The starting design was a 123-residue nanobody (VHH) directed at HigB, the RelE-like toxin of a type II HigAB toxin-antitoxin system from Gammaproteobacteria. All structures and binding effects described here were computed, not measured.

Target sequence: MKVVATHRLAEAKEKFPASKTALDGWFRIMNFTDFPSELALRQSFAEMRNSGNEYWFLVPGTTLLLKAMINFKAQVAMVKDIRPGVL

Starting nanobody: QVQLVESGGGLVQAGGSLRLSCAASGRVTSSTDYAWFRQAPGKEREFVAAVFSDGNTFYADSVKGRFTISRDNAKNTVFLQMNSLKPEDTAVYYCAAHNYSGGGYSSDGKKYWGQGTQVTVSS

Structure prediction before any mutation:
């Protein structure tokens, strides 16, 4: 799945340097995998939720909540926000 | 150009173990990321596990705690140790490689796939 608006990932790594590896890991999985559906995402990401096409991920091993808009037909994930949070 | 050849598949009873191997050749480096995917009949290919060039690993929830991915960069080989196998693990298992062609968050790196190896878990 193509990950876009990746400047938000770069900014988050600078703001939260202890989470750099975990943020890179989220990007690599999303980029490597052609997730066909919400169900497929849940099989890989234990702590996520969605409303419509908006998805929230608790980045594994961190306190960071990553918000993305995901279009499965287009295979695009747009990073919207990354900040400390809970699902 | 990257070639991937999987081996170690077969028939095993539920609760058993298998170790899959993937031999990578061609333009692979220590910076190559590797993953295992699987596809059951009539289903879409699904992610199983990944091992990144930095040594970090990631697992699908359905296999976490039962499967272990590892890599040997000296031999350009990736392994999937599968323990506590269940009938729902029955699938063709594919090795995949991803070379990044630059720094940062490039999505233009090529993905390479092996031919697959069959794993059948009988109850």
């Amino acid at each position: 799945m193509k990950v876009v608006a990746t400047h938000r990932l770069a900014e988050a790594k600078e703001k939260f340097p202890a989470s750099k590896t975990a943020l890179d890991g989220w990007f690599r999985i999303m980029n490597f995998t052609d997730f066909p559906s919400e169900l497929a995402l849940r099989q890989s990401f234990a702590e996520m939720r969605n409303s419509g096409n908006e998805y929230w991920f608790l980045v594994p091993g961190t306190t960071l909540l990553l918000k993305a808009m995901i279009n499965f037909k287009a295979q695009v994930a747009m990073v919207k926000d990354i900040r400390p949070g809970v699902l | 150009q990257v070639q991937l050849v999987e081996s170690g598949g077969g028939l095993v009873q539920a609760g058993g173990s298998l170790r899959l191997s993937c031999a990578a050749s061609g333009r692979v480096t220590s910076s190559t990321d590797y993953a295992w995917f699987r596809q059951a009949p009539g289903k879409e290919r699904e992610f199983v596990a990944a091992v990144f060039s930095d040594g970090n690993t990631f697992y699908a929830d359905s296999v976490k705690g039962r499967f272990t991915i590892s890599r040997d960069n000296a031999k350009n080989t990736v392994f999937l140790q599968m323990n506590s196998l269940k009938p729902e693990d029955t699938a063709v298992y594919y090795c995949a490689a991803h070379n990044y062609s630059g720094g940062g968050y490039s999505s233009d790196g090529k993905k390479y796939w092996g031919q697959g190896t069959q794993v059948t878990v009988s109850s």

Residues are numbered sequentially along each chain, not by an antibody scheme. The nanobody lay against a largely helical surface, using its framework as well as all three CDRs. Binder residues A35, F37, A96, H98 and K111 surrounded the target's F32. The target's R28 formed salt bridges with binder D33 and D54 and touched F52 and Y100, while target I29 met binder F47, F52 and F58. In CDR3, Y105 reached target T6, L9, A10 and F27 and hydrogen-bonded to K13 and D24.

## Variant 1: K111F

K111F, in CDR3, was predicted to impair binding severely. The lysine had hydrogen-bonded to the backbone of target N31 and F32 and formed a salt bridge with target D34. Phenylalanine can make neither interaction, which may explain why no reliable complex emerged.

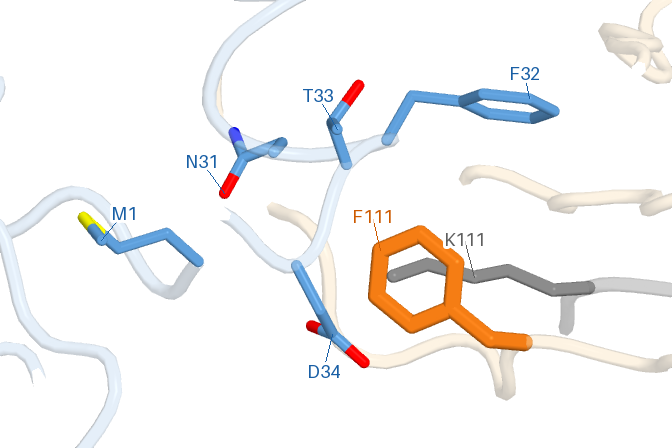
K111F beside target N31, F32 and D34, with the old side chain in gray, the new one in orange and target residues in blue. These views use one predicted model apiece and draw its polar contacts as dashes; the description keeps to bonds found in a majority of the models.

## Variant 2: K111T

K111T was predicted to improve binding and became the incumbent. Threonine gave up the links to target N31 and D34 but still lay against F32 and bonded to its backbone. Binder F47, Y100 and Y105 gained contact with target S44, F27 and D24, respectively, so the shorter side chain may have let the interface settle closer.

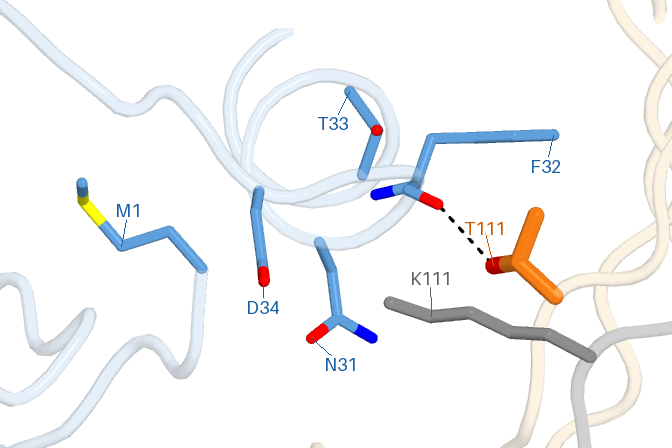
K111T with target N31, F32, T33 and D34.

## Variant 3: F58H+N99P+G104L

Predicted binding improved with F58H+N99P+G104L, and all three mutations were carried forward. In CDR2, H58 kept the phenylalanine's contact with target I29, reached P60 and hydrogen-bonded to the S44 backbone. In CDR3, L104 covered target D24, F27 and R28, where glycine had made no lasting contact; position 99 stayed clear of the target. Binder Y100 traded target F27 for a hydrogen bond to N31, and binder Y105 lost target D24. Added burial and hydrogen bonding plausibly helped, but no single mutation could be credited.

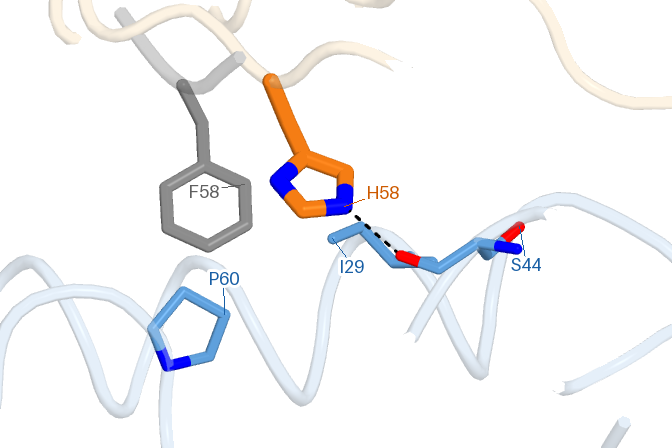
F58H with target I29, S44 and P60.

## Variant 4: D33E

D33E, in CDR1, greatly impaired predicted binding. The aspartate had formed a salt bridge with target R28 and touched F32, whereas the variant could not be placed with confidence. Since the charge was unchanged, the extra length was the likely problem.

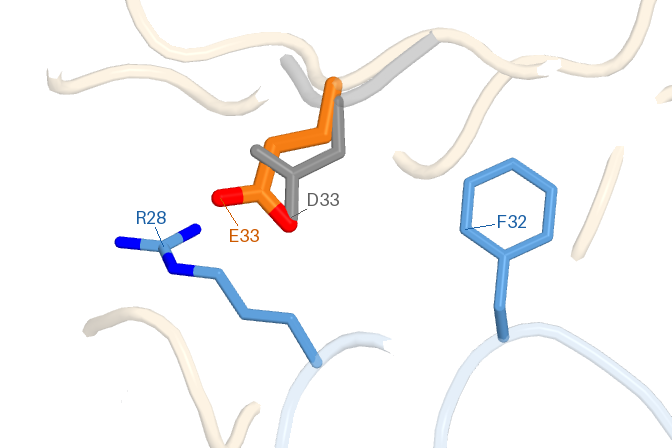
D33E overlaid on the incumbent's pose, with target R28 and F32.

## Variant 5: Y105I

With Y105I, modelled binding was strongly impaired. The tyrosine had spanned target T6, L9, A10 and F27 and hydrogen-bonded to K13. Isoleucine reached only T6 and F27, suggesting that a short, branched side chain could not cover this patch.

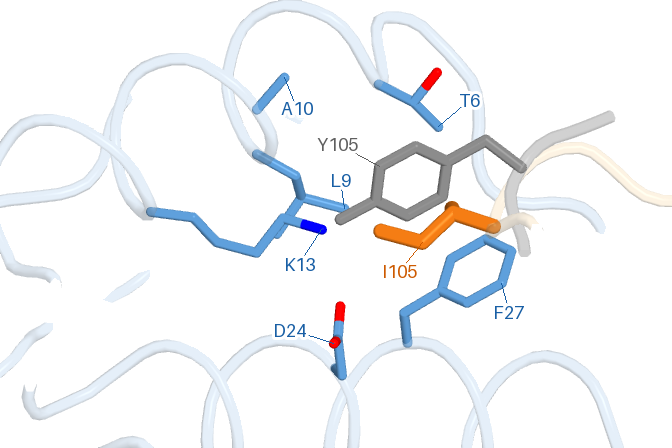
Y105I among target T6, L9, A10, K13 and F27.

## Variant 6: A35I

A35I was predicted to impair binding sharply. The CDR1 alanine had rested against target F32, and with isoleucine no dependable binding mode was found. There was probably little room for more than a methyl group beside that ring.

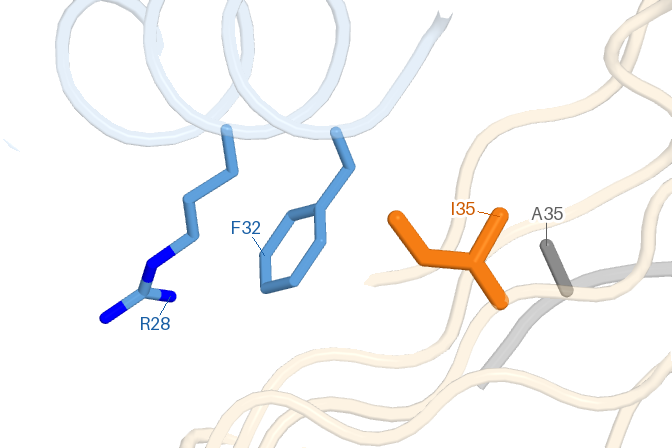
A35I with target R28 and F32.

## Variant 7: D54K

D54K, in CDR2, improved predicted binding and joined the incumbent. By this stage the aspartate only grazed target T21 and R28, and the lysine made no persistent contact. Elsewhere, binder D33 lost touch with target F32. The contacts did not explain the gain.

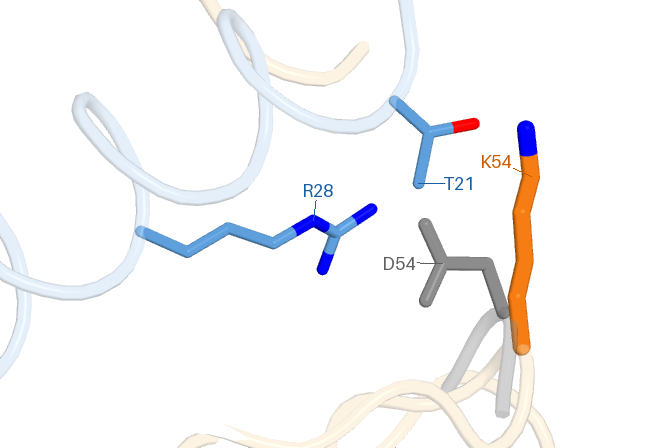
D54K with target T21 and R28.

## Variant 8: H58F+P99L+T111K

H58F+P99L+T111K, which restored two starting residues, was predicted to impair binding greatly. F58 added contact with target S44 and F45 but lost the hydrogen bond to the S44 backbone. K111 recovered its links to target N31 and D34, and L99 stayed off the interface. Binder D61 gained a backbone hydrogen bond with target Q43, while binder E46, F47 and F52 lost target Q43, S44 and G25, respectively. Looser packing or a loop freed of its proline could have contributed, but the effects were not separable.

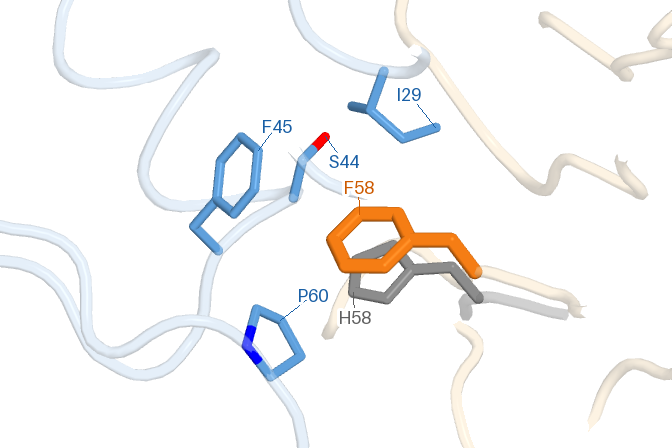
H58F with target I29, S44, F45 and P60.

## Variant 9: L104R

A large impairment of binding was predicted for L104R. Leucine had lain across target D24, F27 and R28, whereas arginine found no stable partner, even though binder Y105 regained its bond to D24. The site appeared to suit nonpolar packing better than a positive charge near R28.

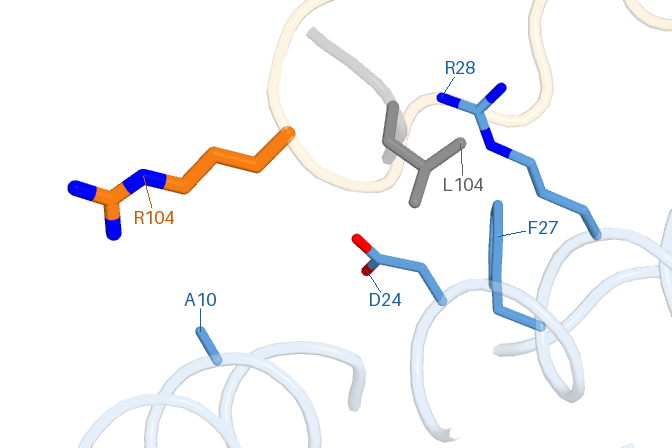
L104R with target A10, D24, F27 and R28.

## Variant 10: S53K

S53K, in CDR2, badly impaired computed binding. Serine had only brushed target R28, and lysine left the complex without a trustworthy arrangement. A long, positive side chain may have crowded or repelled that arginine.

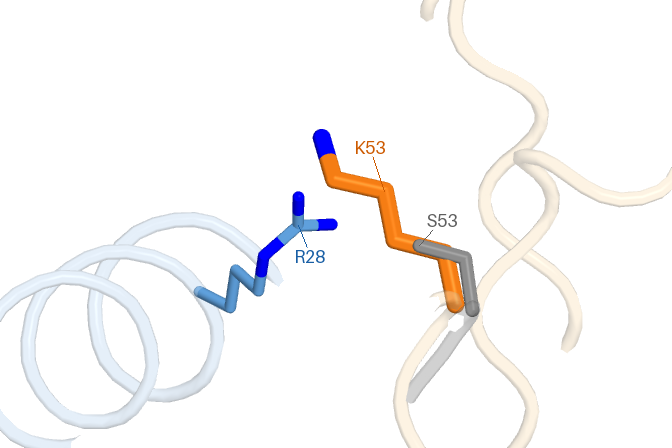
S53K superimposed on the incumbent's pose, with target R28.

## Variant 11: D33L+Y105T+T111I

D33L+Y105T+T111I was predicted to impair binding severely, and its placement was uncertain. It replaced the side chains that had paired with target R28 and hydrogen-bonded to K13 and the F32 backbone. Any of these changes might have been enough.

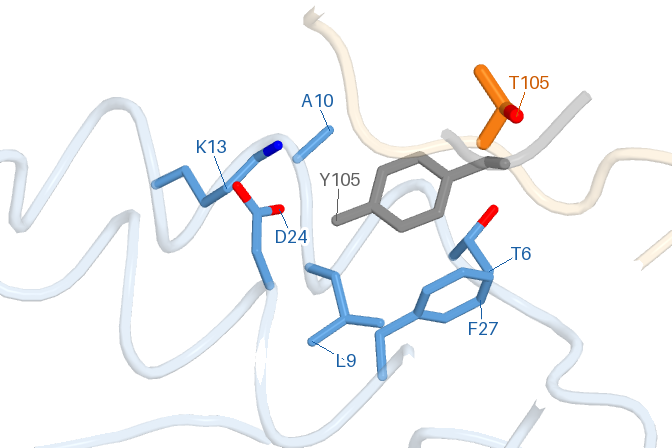
Y105T among target T6, L9, A10, K13 and F27.

## Variant 12: T111V

T111V heavily impaired predicted binding and gave no convincing complex. Valine has nearly the shape of threonine, with a methyl in place of the hydroxyl. This pointed to the hydrogen bond with the target's F32 backbone, which threonine and lysine had both made and which valine and phenylalanine side chains could not.

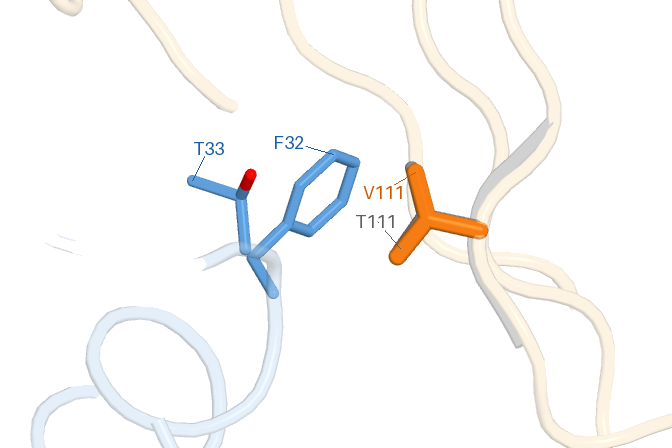
T111V laid onto the incumbent's pose, with target F32 and T33.

## Variant 13: Y100S

Binding was predicted to be greatly impaired by Y100S. The CDR3 tyrosine had hydrogen-bonded to target N31, and the serine variant had no well-defined pose. Serine was probably too short to reach, and the ring may also have supported the loop.

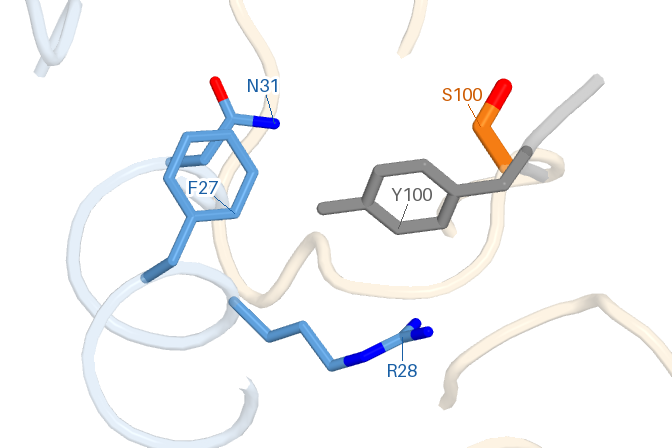
Y100S overlaid on the incumbent's pose, with target F27, R28 and N31.

## Variant 14: H98K

H98K left predicted binding essentially unchanged and was not kept. Lysine preserved the histidine's contact with target F32 and added N31. Binder E44 also gained a hydrogen bond to target S37, and binder W113 touched target T33, without evident benefit. The lysine's aliphatic stem presumably stood in for the ring.

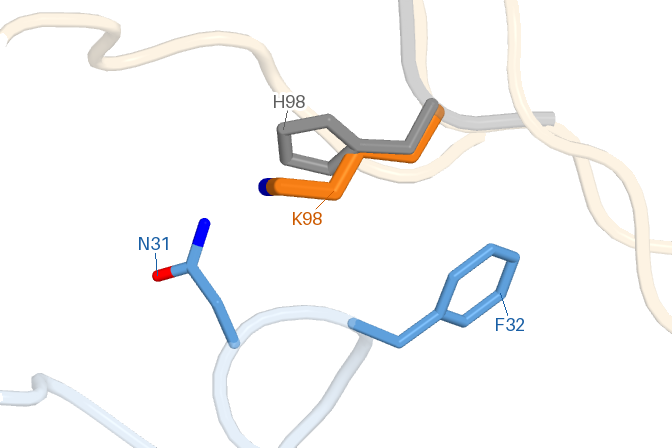
H98K with target N31 and F32.

## Variant 15: D33A+F52L+L104I

For D33A+F52L+L104I, the prediction was sharply impaired binding, with no reliable placement. All three original residues had touched target R28; F52 had also covered target G25 and I29, and L104 target D24 and F27. Removing the salt bridge while reshaping the packing around it probably disrupted the arginine's site.

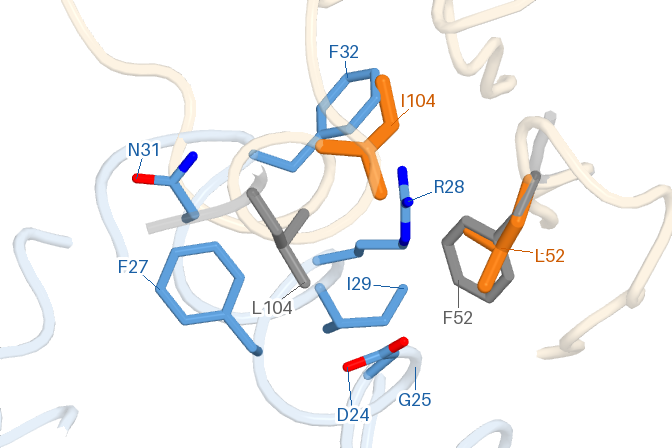
F52L+L104I on the incumbent's pose, with target D24, G25, F27, R28 and I29.

## Variant 16: A96L

A96L was predicted to impair binding drastically. This alanine, at the base of CDR3, had touched target F32, and leucine yielded no credible complex. As at binder position 35, the added bulk likely took space that the target's ring needed.

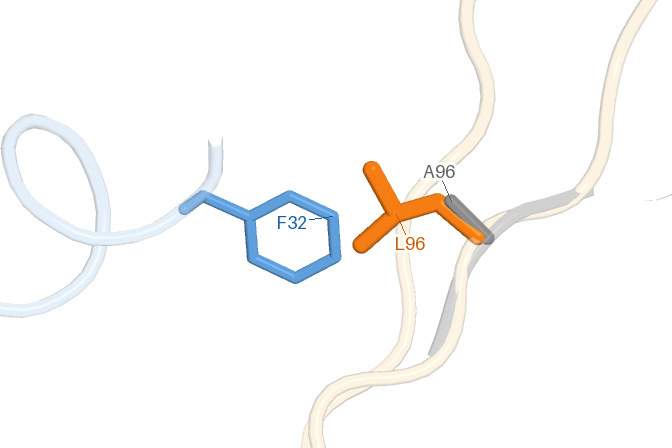
A96L superimposed on the incumbent's pose, with target F32.

## Variant 17: Y105M

Y105M strongly impaired modelled binding. Methionine touched only target T6, losing L9, A10, F27 and both the packing and the hydrogen bond with K13. Together with Y105I, this suggested that hydrophobicity alone was insufficient, though neither variant separated the role of the ring from that of its hydroxyl.

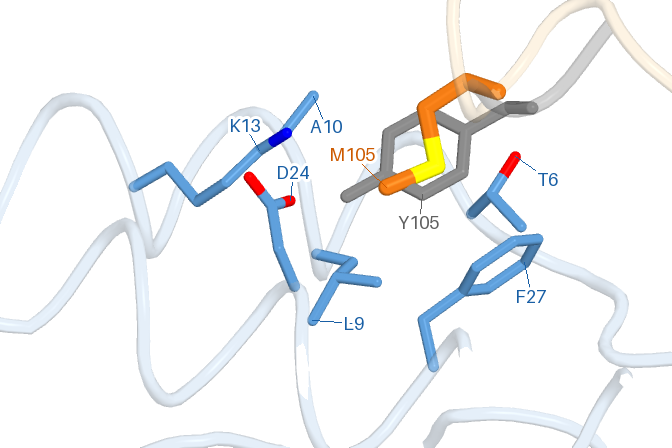
Y105M among target T6, L9, A10, K13 and F27.

## Variant 18: D33H+Y100K+T111K

A severe impairment of binding was computed for D33H+Y100K+T111K, which could not be positioned reliably. The original residues had engaged target R28, N31 and F32, respectively. Losing an acid while adding two lysines plausibly made the binder a poor match for the surface around R28.

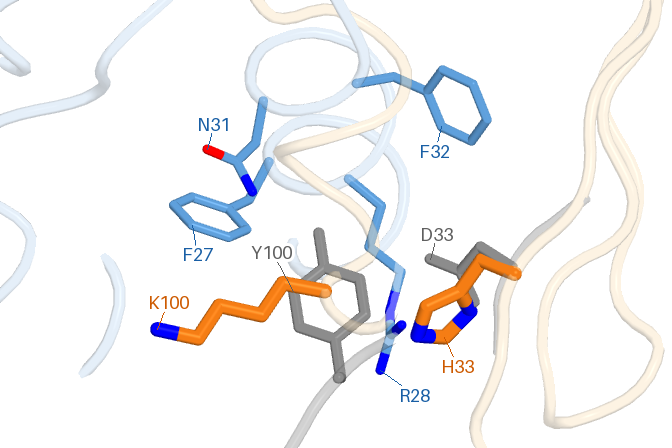
D33H+Y100K laid onto the incumbent's pose, with target F27, R28, N31 and F32.

## Variant 19: F52S+N56Y+T111V

F52S+N56Y+T111V was predicted to impair binding greatly and left the pose in doubt. It removed the ring over target G25, R28 and I29, enlarged the residue touching target T21, and dropped the hydroxyl bonded to target F32. T111V had been damaging alone, so the result said little about the other two mutations.

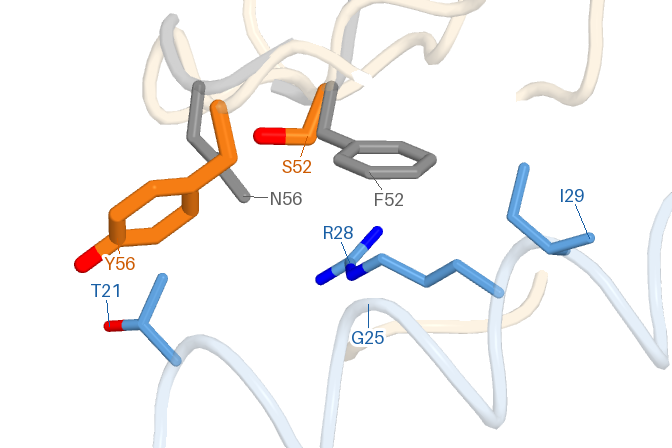
F52S+N56Y overlaid on the incumbent's pose, with target T21, G25, R28 and I29.

## The final design

The best design was variant 7, which carried D54K+F58H+N99P+G104L+K111T. It had a confidently modelled interface and was predicted to bind far better than the start.

Final nanobody: QVQLVESGGGLVQAGGSLRLSCAASGRVTSSTDYAWFRQAPGKEREFVAAVFSKGNTHYADSVKGRFTISRDNAKNTVFLQMNSLKPEDTAVYYCAAHPYSGGLYSSDGKTYWGQGTQVTVSS

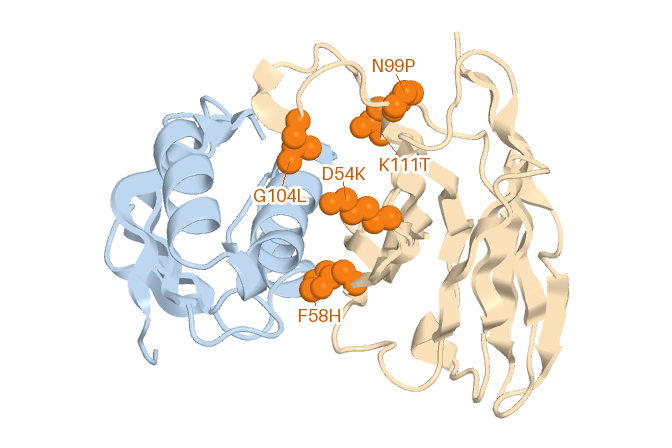
The final complex, with the target in pale blue, the binder in pale orange and side chains that differ from the start as orange spheres.

The predictions favored a binder that enclosed target F32 and R28. Around F32, they favored small residues at binder positions 35 and 96, alongside F37, and a hydrogen-bond donor at 111, preferably threonine; position 98 accepted histidine or lysine. At R28, they favored aspartate at binder position 33 and leucine at 104, with F52 covering the adjacent helix surface. Tyrosines were preferred at 100, facing target N31, and at 105, spanning target T6, L9, A10, K13 and F27. Binder H58 and P99 were supported only as part of a combination, and K54 helped without a steady contact.

The predictions argued against added bulk at binder positions 35 and 96, a longer acid at 33, nonpolar side chains at 111, and smaller, nonaromatic replacements for either tyrosine. Positive charge was acceptable at 54 and 98, but disfavored at 53 and 104, next to the target's R28.